# Mutating a nanobody against an Hpt domain

A phenylalanine on a helix of the target, an Hpt domain-containing protein from Eubacteriales, offered its aromatic ring to several side chains of a 121-residue nanobody. Mutations were tried in turn on this binder, each time on the best design so far. All structures, and all verdicts on whether binding rose, fell or held steady, were computed rather than measured.

Target sequence: MNIKDVYTELGEDTELVLARFGGNASLLERFVRKFEDDPTYGNLMKSLEDKDYPEIERGAHTLKGVAANLGLNRLSKAAAAIVGAVREDKIDKIPEFSEAMSAEYGNVMKCIAGLDTSV

Starting binder: DVQLQESGGGSVQAGGSLTLSCTASGLDVENQLTGWYRQAPGKERELIATILSSHLIYYKDSVQGRFIITRDNTGDNTKSTVTLQMNRLKPEDTAVYYCNTIDDDTNEHTWGQGTRVTVSS

Computed backbone of the complex, before any changes:
Amino acid sequence: MNIKDVYTELGEDTELVLARFGGNASLLERFVRKFEDDPTYGNLMKSLEDKDYPEIERGAHTLKGVAANLGLNRLSKAAAAIVGAVREDKIDKIPEFSEAMSAEYGNVMKCIAGLDTSV
Amino acid sequence: DVQLQESGGGSVQAGGSLTLSCTASGLDVENQLTGWYRQAPGKERELIATILSSHLIYYKDSVQGRFIITRDNTGDNTKSTVTLQMNRLKPEDTAVYYCNTIDDDTNEHTWGQGTRVTVSS
Repeated sequence: MNIKDVYTELGEDTELVLARFGGNASLLERFVRKFEDDPTYGNLMKSLEDKDYPEIERGAHTLKGVAANLGLNRLSKAAAAIVGAVREDKIDKIPEFSEAMSAEYGNVMKCIAGLDTSV
Repeated sequence: DVQLQESGGGSVQAGGSLTLSCTASGLDVENQLTGWYRQAPGKERELIATILSSHLIYYKDSVQGRFIITRDNTGDNTKSTVTLQMNRLKPEDTAVYYCNTIDDDTNEHTWGQGTRVTVSS
């Protein structure tokens, strides 16, 4: 798959995100590949395991912003739900929202791995 | 509304260093894709470096290894300072440098006023 196919498979607006990167598909692909190694998600999952709510909010807020800027809007919305739950003291909602975020993150990583099967 | 304040620039001899600064003010500015373009006389504006986070950075090949882009946030969502450290400057780096940030909802670009950098041989 190429980078445009990745966004299409994710159900995201490929042209919108590509325009943000000046129409430069190679630049977008470089950032997407770097996102695969970005520690934000792992650090957030650790914070969730530790129930460190200030760190959960910070990590989720960062992931929301990074994902939005990369055009990964489903992931961004899932992270935003966690931010909201912490801010509104809805701690009992966090396991549900964390599961939804993990599912979308897994979907994103699967689609990004498809870049390695392109020629 | 996002407001950009640029600073730095000036004249330097080849081999010298300069630091450009761009402070974004507004709502949710801390994670916006922010960077520098430059435009030499008679040339088109070109992207030279952009940053999303400390791990998500791009450099144009011609500045890779000489320029360093970093972001410093104030700890709330209303200010973010992006800095371009330019080392081992060459006469071909002479240009007007423009800070740029991109709104993640609208894709609207906000541009700085431009900062002149002159590198003499």

Residues are numbered sequentially along each chain, not by an antibody scheme. The phenylalanine, target F31, initially met L33 of the binder's CDR1 loop and T50 and Y58 of CDR2, while CDR3 lay against target R20.

## Design 1: N31→T

Binder N31, in CDR1, rested against target G65 and made a backbone hydrogen bond to target N69. In sum, N31→T was predicted to be a neutral change, and it was not kept. Threonine preserved both contacts, probably because a backbone bond depends little on the side chain.

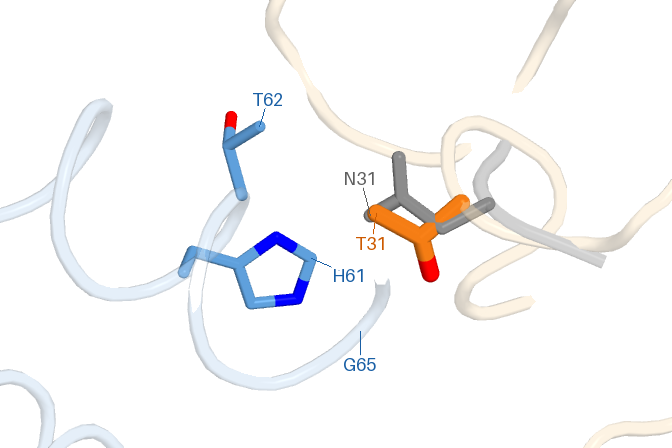
Binder N31→T with target H61, T62 and G65, showing the old side chain in gray, the new one in orange and target residues in blue. Here and below, any dashes link polar atoms that lie close in one sampled model; the discussion ignores those that don't recur across predictions.

## Design 2: L52→V

Binder L52, in CDR2, touched target V66, N69 and L70. The L52→V variant was expected to be about as able to bind, and leucine stayed. The shorter valine kept V66, lost N69 and L70, and met target F31, while some contacts elsewhere lapsed. One hydrophobic contact may have compensated for another.

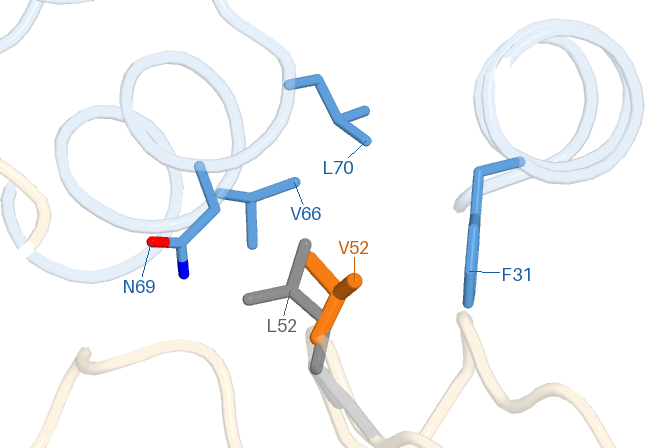
Binder L52→V with target F31, V66, N69 and L70.

## Design 3: S53→D and L56→H

In CDR2, binder S53 grazed target D38, and binder L56 leaned on target K34. Placed together in the best design so far, the mutations appeared unfavorable to predicted binding and were dropped.

D53 only brushed target T62. H56 hydrogen-bonded to target D38 and T40 and touched T62 and V66. Contacts also formed elsewhere, but binder L33 lost target F31, binder L52 lost target L70, and binder D104 lost its backbone bond to target R20. These losses may have outweighed the gains, though neither mutation could be blamed alone.

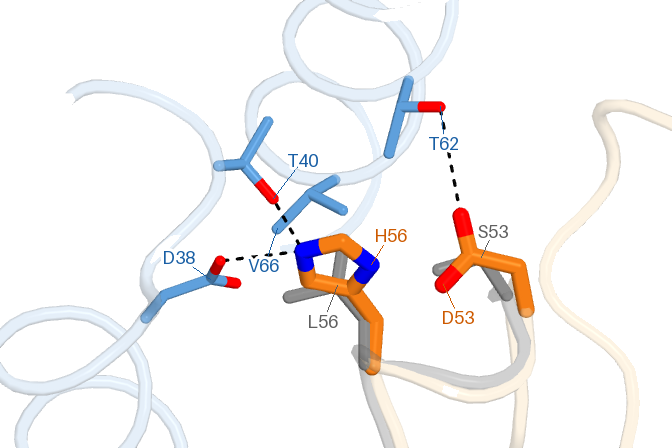
Binder S53→D and L56→H with target D38, T40, T62 and V66, the old binder superimposed on the new pose.

## Design 4: N31→D

Binder N31, beside target G65 and bonded through its backbone to N69, next became aspartate. The computed effect on binding was neutral, so asparagine remained. Aspartate kept both contacts and added a hydrogen bond to target H61, which perhaps only repaid the cost of drawing a charged group out of water.

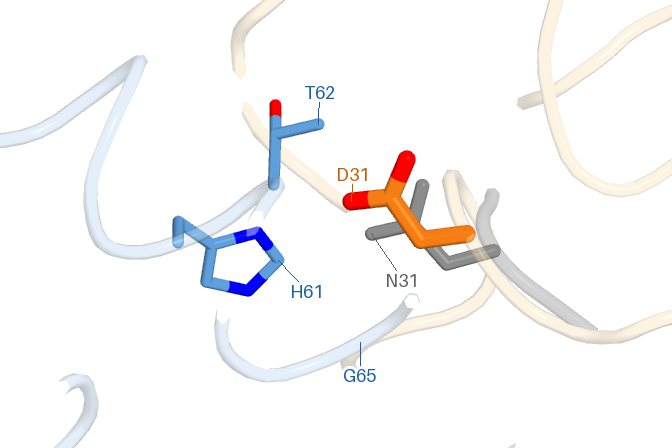
Binder N31→D with target H61, T62 and G65.

## Design 5: D105→F

Binder D105, in CDR3, made only glancing contact with target R20. Versus the best design so far, D105→F was predicted to bind about equally well, and it was set aside. The ring found no lasting partner, and binder L33 lost its backbone bond to target N69. Added hydrophobic surface presumably offered little without a target surface to cover.

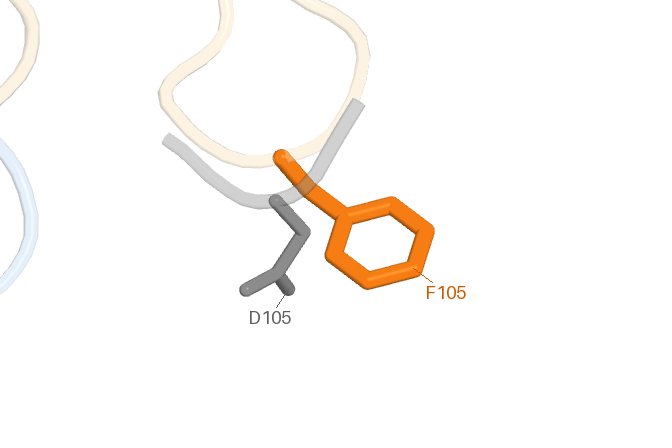
Binder D105→F, with no target residue near enough to be drawn.

## Design 6: D104→F

Binder D104, in CDR3, made a backbone hydrogen bond to target R20 and lay against A68 and N69. The modelled interaction was essentially undisturbed by D104→F, which was not adopted. Phenylalanine retained these contacts and also leaned on R20. There seemed to be room for a ring, although this one brought no clear benefit.

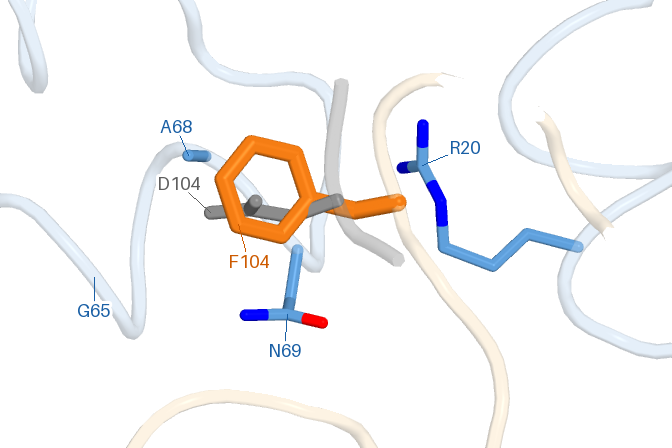
Binder D104→F with target R20, G65, A68 and N69.

## Design 7: S54→A and I57→T

In CDR2, binder S54 had no persistent contact with the target, and binder I57 just reached target F31. The prediction for the pair was an improvement, and both mutations were carried forward.

A54 remained out of contact, and T57 only skimmed target F31 and K34. The contacts did not explain the gain, and neither mutation was tested alone.

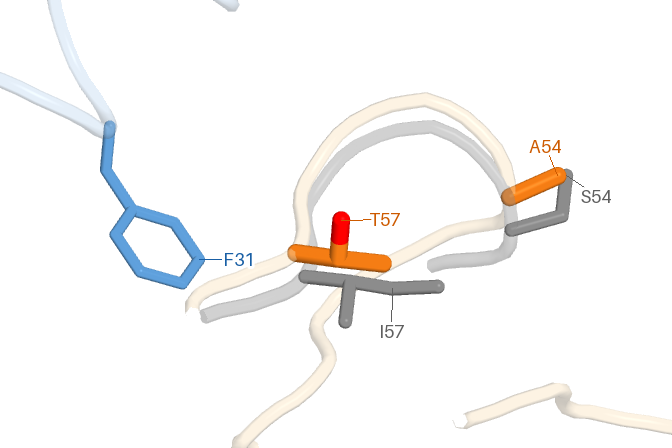
Binder S54→A and I57→T with target F31.

## Design 8: D104→Y

Binder D104 still held target R20 through its backbone and touched A68 and N69. The D104→Y variant was expected to be better able to bind, and it became the best design so far.

Like phenylalanine, tyrosine kept the old contacts and added packing against R20. Its hydroxyl may have suited this partly polar surface better, though no new hydrogen bond appeared. The two rings were also tried with different CDR2 sequences, so the comparison did not isolate the hydroxyl.

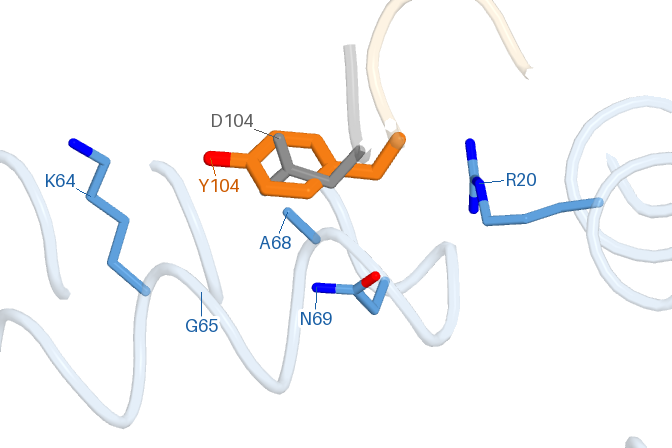
Binder D104→Y with target R20, K64, G65, A68 and N69.

## Design 9: I102→V

Binder I102, in CDR3, sat against target R20. In the best design so far, I102→V seemed inconsequential for predicted binding, and isoleucine was retained. Valine still reached R20, suggesting that the extra methyl group of isoleucine contributed little.

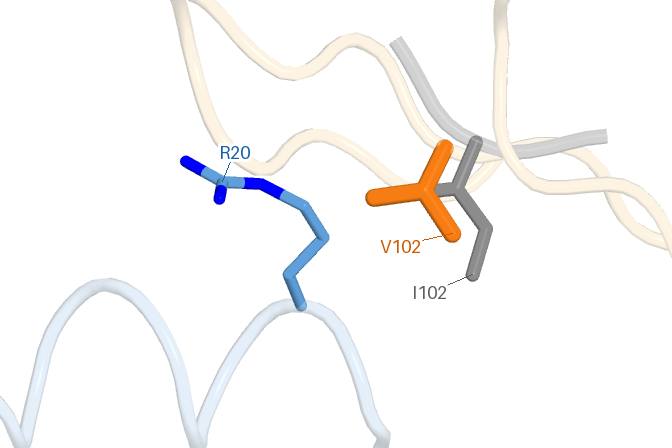
Binder I102→V with target R20.

## Design 10: N31→D

Aspartate was tried again at binder N31, which still contacted target G65 and N69. Judged against the best design so far, its computed effect was neutral, and it was not kept. Both contacts survived, this time without a bond to target H61. The position again seemed to work mainly through its backbone.

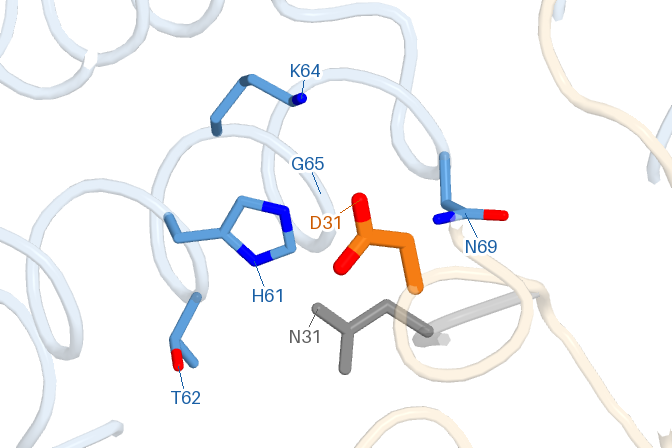
Binder N31→D with target H61, T62, K64, G65 and N69.

## Design 11: L52→S and H55→R

Binder L52 now lay among target F31, N69 and L70, and binder H55 rested on target P39. Versus the best design so far, the double mutant was predicted to bind far worse and was rejected.

The binder could not be placed reliably, so no new contacts could be described. Serine may have removed hydrophobic packing that valine had preserved, or the long, charged arginine may have fitted poorly beside the proline. The two effects could not be separated.

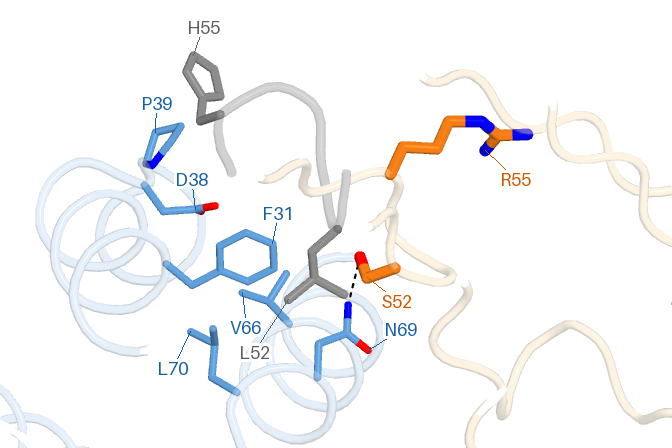
Binder L52→S and H55→R with target F31, D38, P39, V66, N69 and L70.

## Design 12: E30→S

Binder E30, in CDR1, formed a hydrogen bond with target H61. After E30→S, the modelled interaction was about as strong as before, and glutamate stayed. The short serine lost the bond and scarcely reached H61. Water may have been an equally good partner for the histidine.

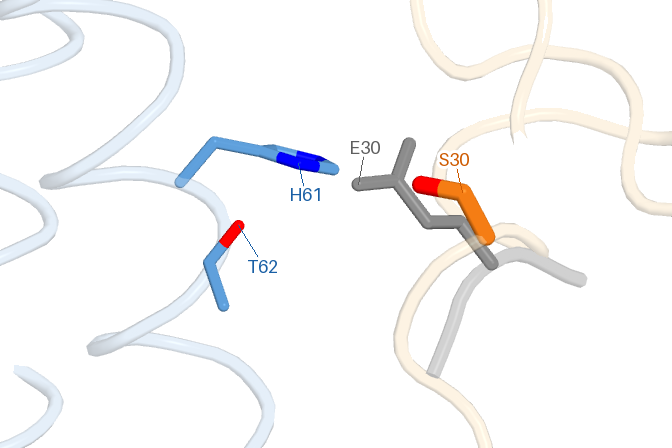
Binder E30→S with target H61 and T62.

## Design 13: L56→W

By this stage, binder L56 nestled among target F31, K34, F35, D38 and V66. The computed verdict on L56→W was a large setback, and leucine was retained.

Tryptophan kept those neighbors, reached target L70 and hydrogen-bonded to D38. However, binder L52 lost target F31, and binder H55 lost target P39. The bulky indole probably pushed the surrounding loop out of place, so that richer contacts at one residue came at the expense of the overall fit.

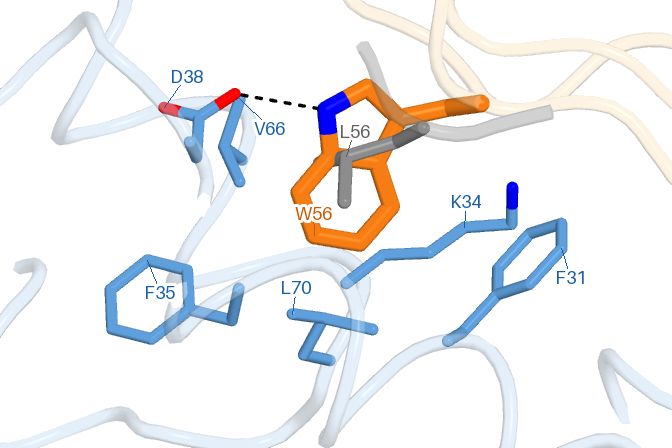
Binder L56→W with target F31, K34, F35, D38, V66 and L70.

## Design 14: Y58→W

Binder Y58, in CDR2, lay across target L27, R30 and F31. The Y58→W variant was expected to be about as able to bind, and it was not adopted. Tryptophan kept L27 and F31 but lost R30. One large aromatic side chain apparently served much like the other.

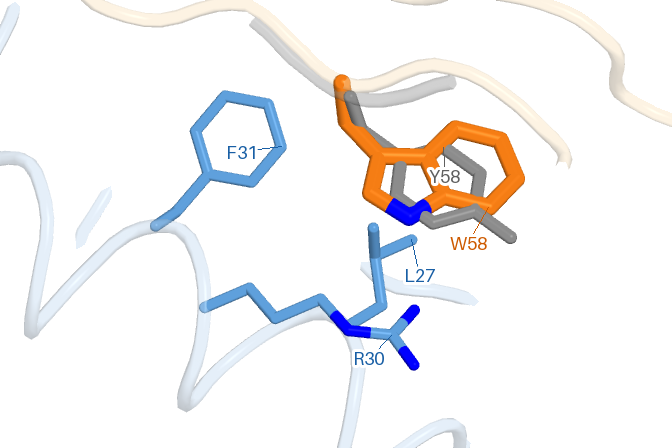
Binder Y58→W with target L27, R30 and F31.

## Design 15: Y58→A

The same binder tyrosine, still against target L27, R30 and F31, was next replaced by alanine. The mutation appeared favorable to predicted binding and was carried forward.

Alanine touched only F31, but other binder residues gained contacts: L33 with target R20, and the framework residues Y37 and L47 with target G22 and F21, respectively. Some contacts with target G65, L70 and L16 were lost. Removing the ring may have let the framework settle closer to the target, which neither tyrosine nor tryptophan would have allowed.

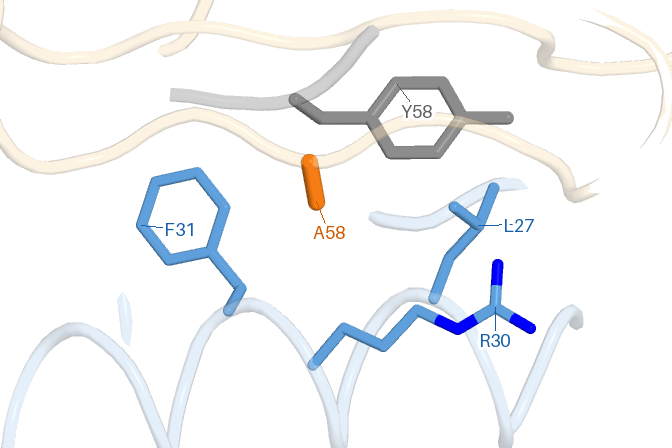
Binder Y58→A with target L27, R30 and F31.

## Design 16: L33→F

Binder L33, in CDR1, fitted against target R20, F21 and F31 and made a backbone hydrogen bond to N69. The effect of L33→F on predicted binding was a large reduction, and it was discarded.

Phenylalanine touched R20, F21 and N69 but lost F31 and the backbone bond. Binder N31 also lost its bond to N69, and binder Y37 and L47 no longer pressed against target G22. The ring was probably too large for the space and wedged the surfaces apart.

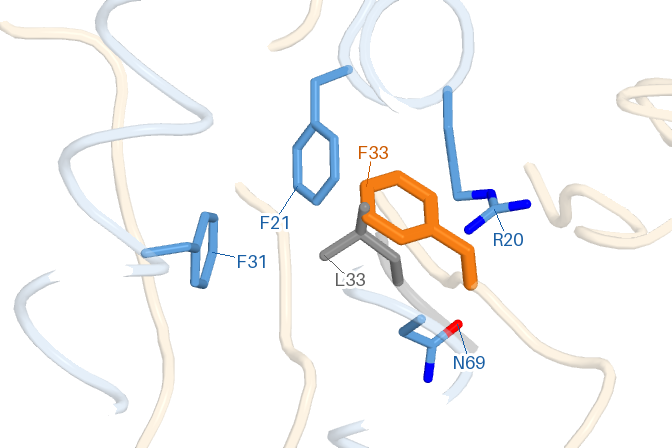
Binder L33→F with target R20, F21, F31 and N69.

## Design 17: N107→Y

Binder N107, in CDR3, touched target L16 and hydrogen-bonded to target R20. Versus the best design so far, N107→Y was predicted to bind worse, so asparagine stayed.

Tyrosine bonded to R20 and lay against it, but lost L16, and binder Y104 lost its backbone bond to R20. The larger side chain may have disturbed the fit of CDR3 around the arginine. New bonds from binder H55 to the backbone of target K34 and D37 apparently did not compensate.

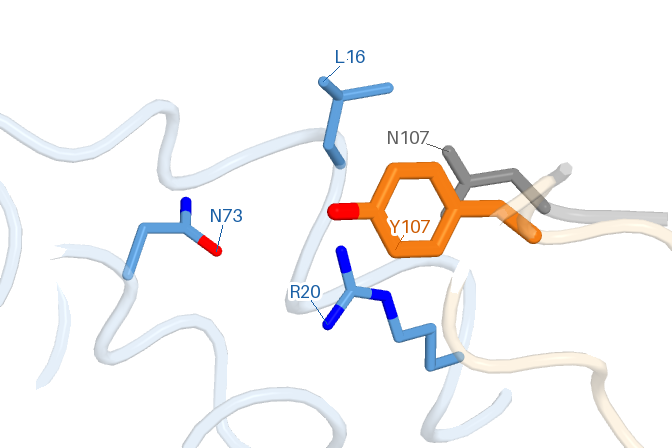
Binder N107→Y with target L16, R20 and N73.

## What this target wants from a binder

The best design overall was design 15, which carried S54→A, I57→T, Y58→A and D104→Y. It was predicted to bind far better than the starting nanobody, and its interface was modelled with confidence.

Final binder: DVQLQESGGGSVQAGGSLTLSCTASGLDVENQLTGWYRQAPGKERELIATILSAHLTAYKDSVQGRFIITRDNTGDNTKSTVTLQMNRLKPEDTAVYYCNTIDYDTNEHTWGQGTRVTVSS

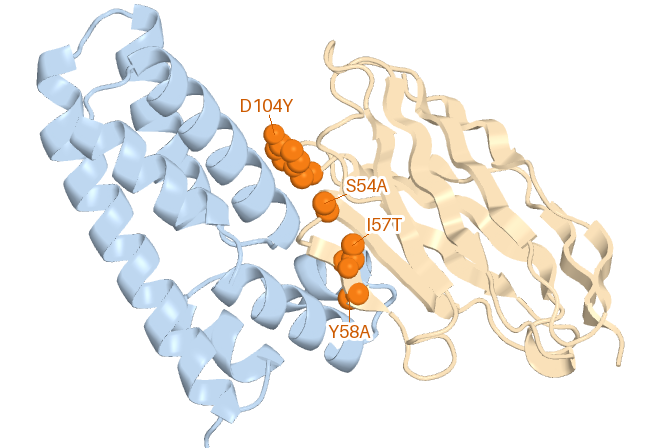
The final complex, with the target in pale blue, the binder in pale orange and the side chains that differ from the start as orange spheres.

The predictions favored medium-sized aliphatic side chains against the hydrophobic patch formed by target F21, F31, F35 and V66. Binder L33, L52 and L56 supplied these, and valine was tolerated at 52. A small residue was preferred at binder position 58, and in the final model the framework joined the interface: Y37 and L47 met target G22, and D61 formed a salt bridge with target R30.

Around target R20, the predictions favored tyrosine at binder position 104, asparagine at 107, and either isoleucine or valine at 102. They also favored designs that kept the backbone hydrogen bonds from binder 104 to target R20 and from binder 31 to target N69. The side chains tried at binder positions 30, 31 and 105 made little difference.

The predictions disfavored phenylalanine at binder 33, tryptophan at 56 and tyrosine at 107, as well as the paired mutations that put polar residues at 52 or 56. An added ring or hydrogen bond was no guarantee of better predicted binding, especially when it cost the contacts around it.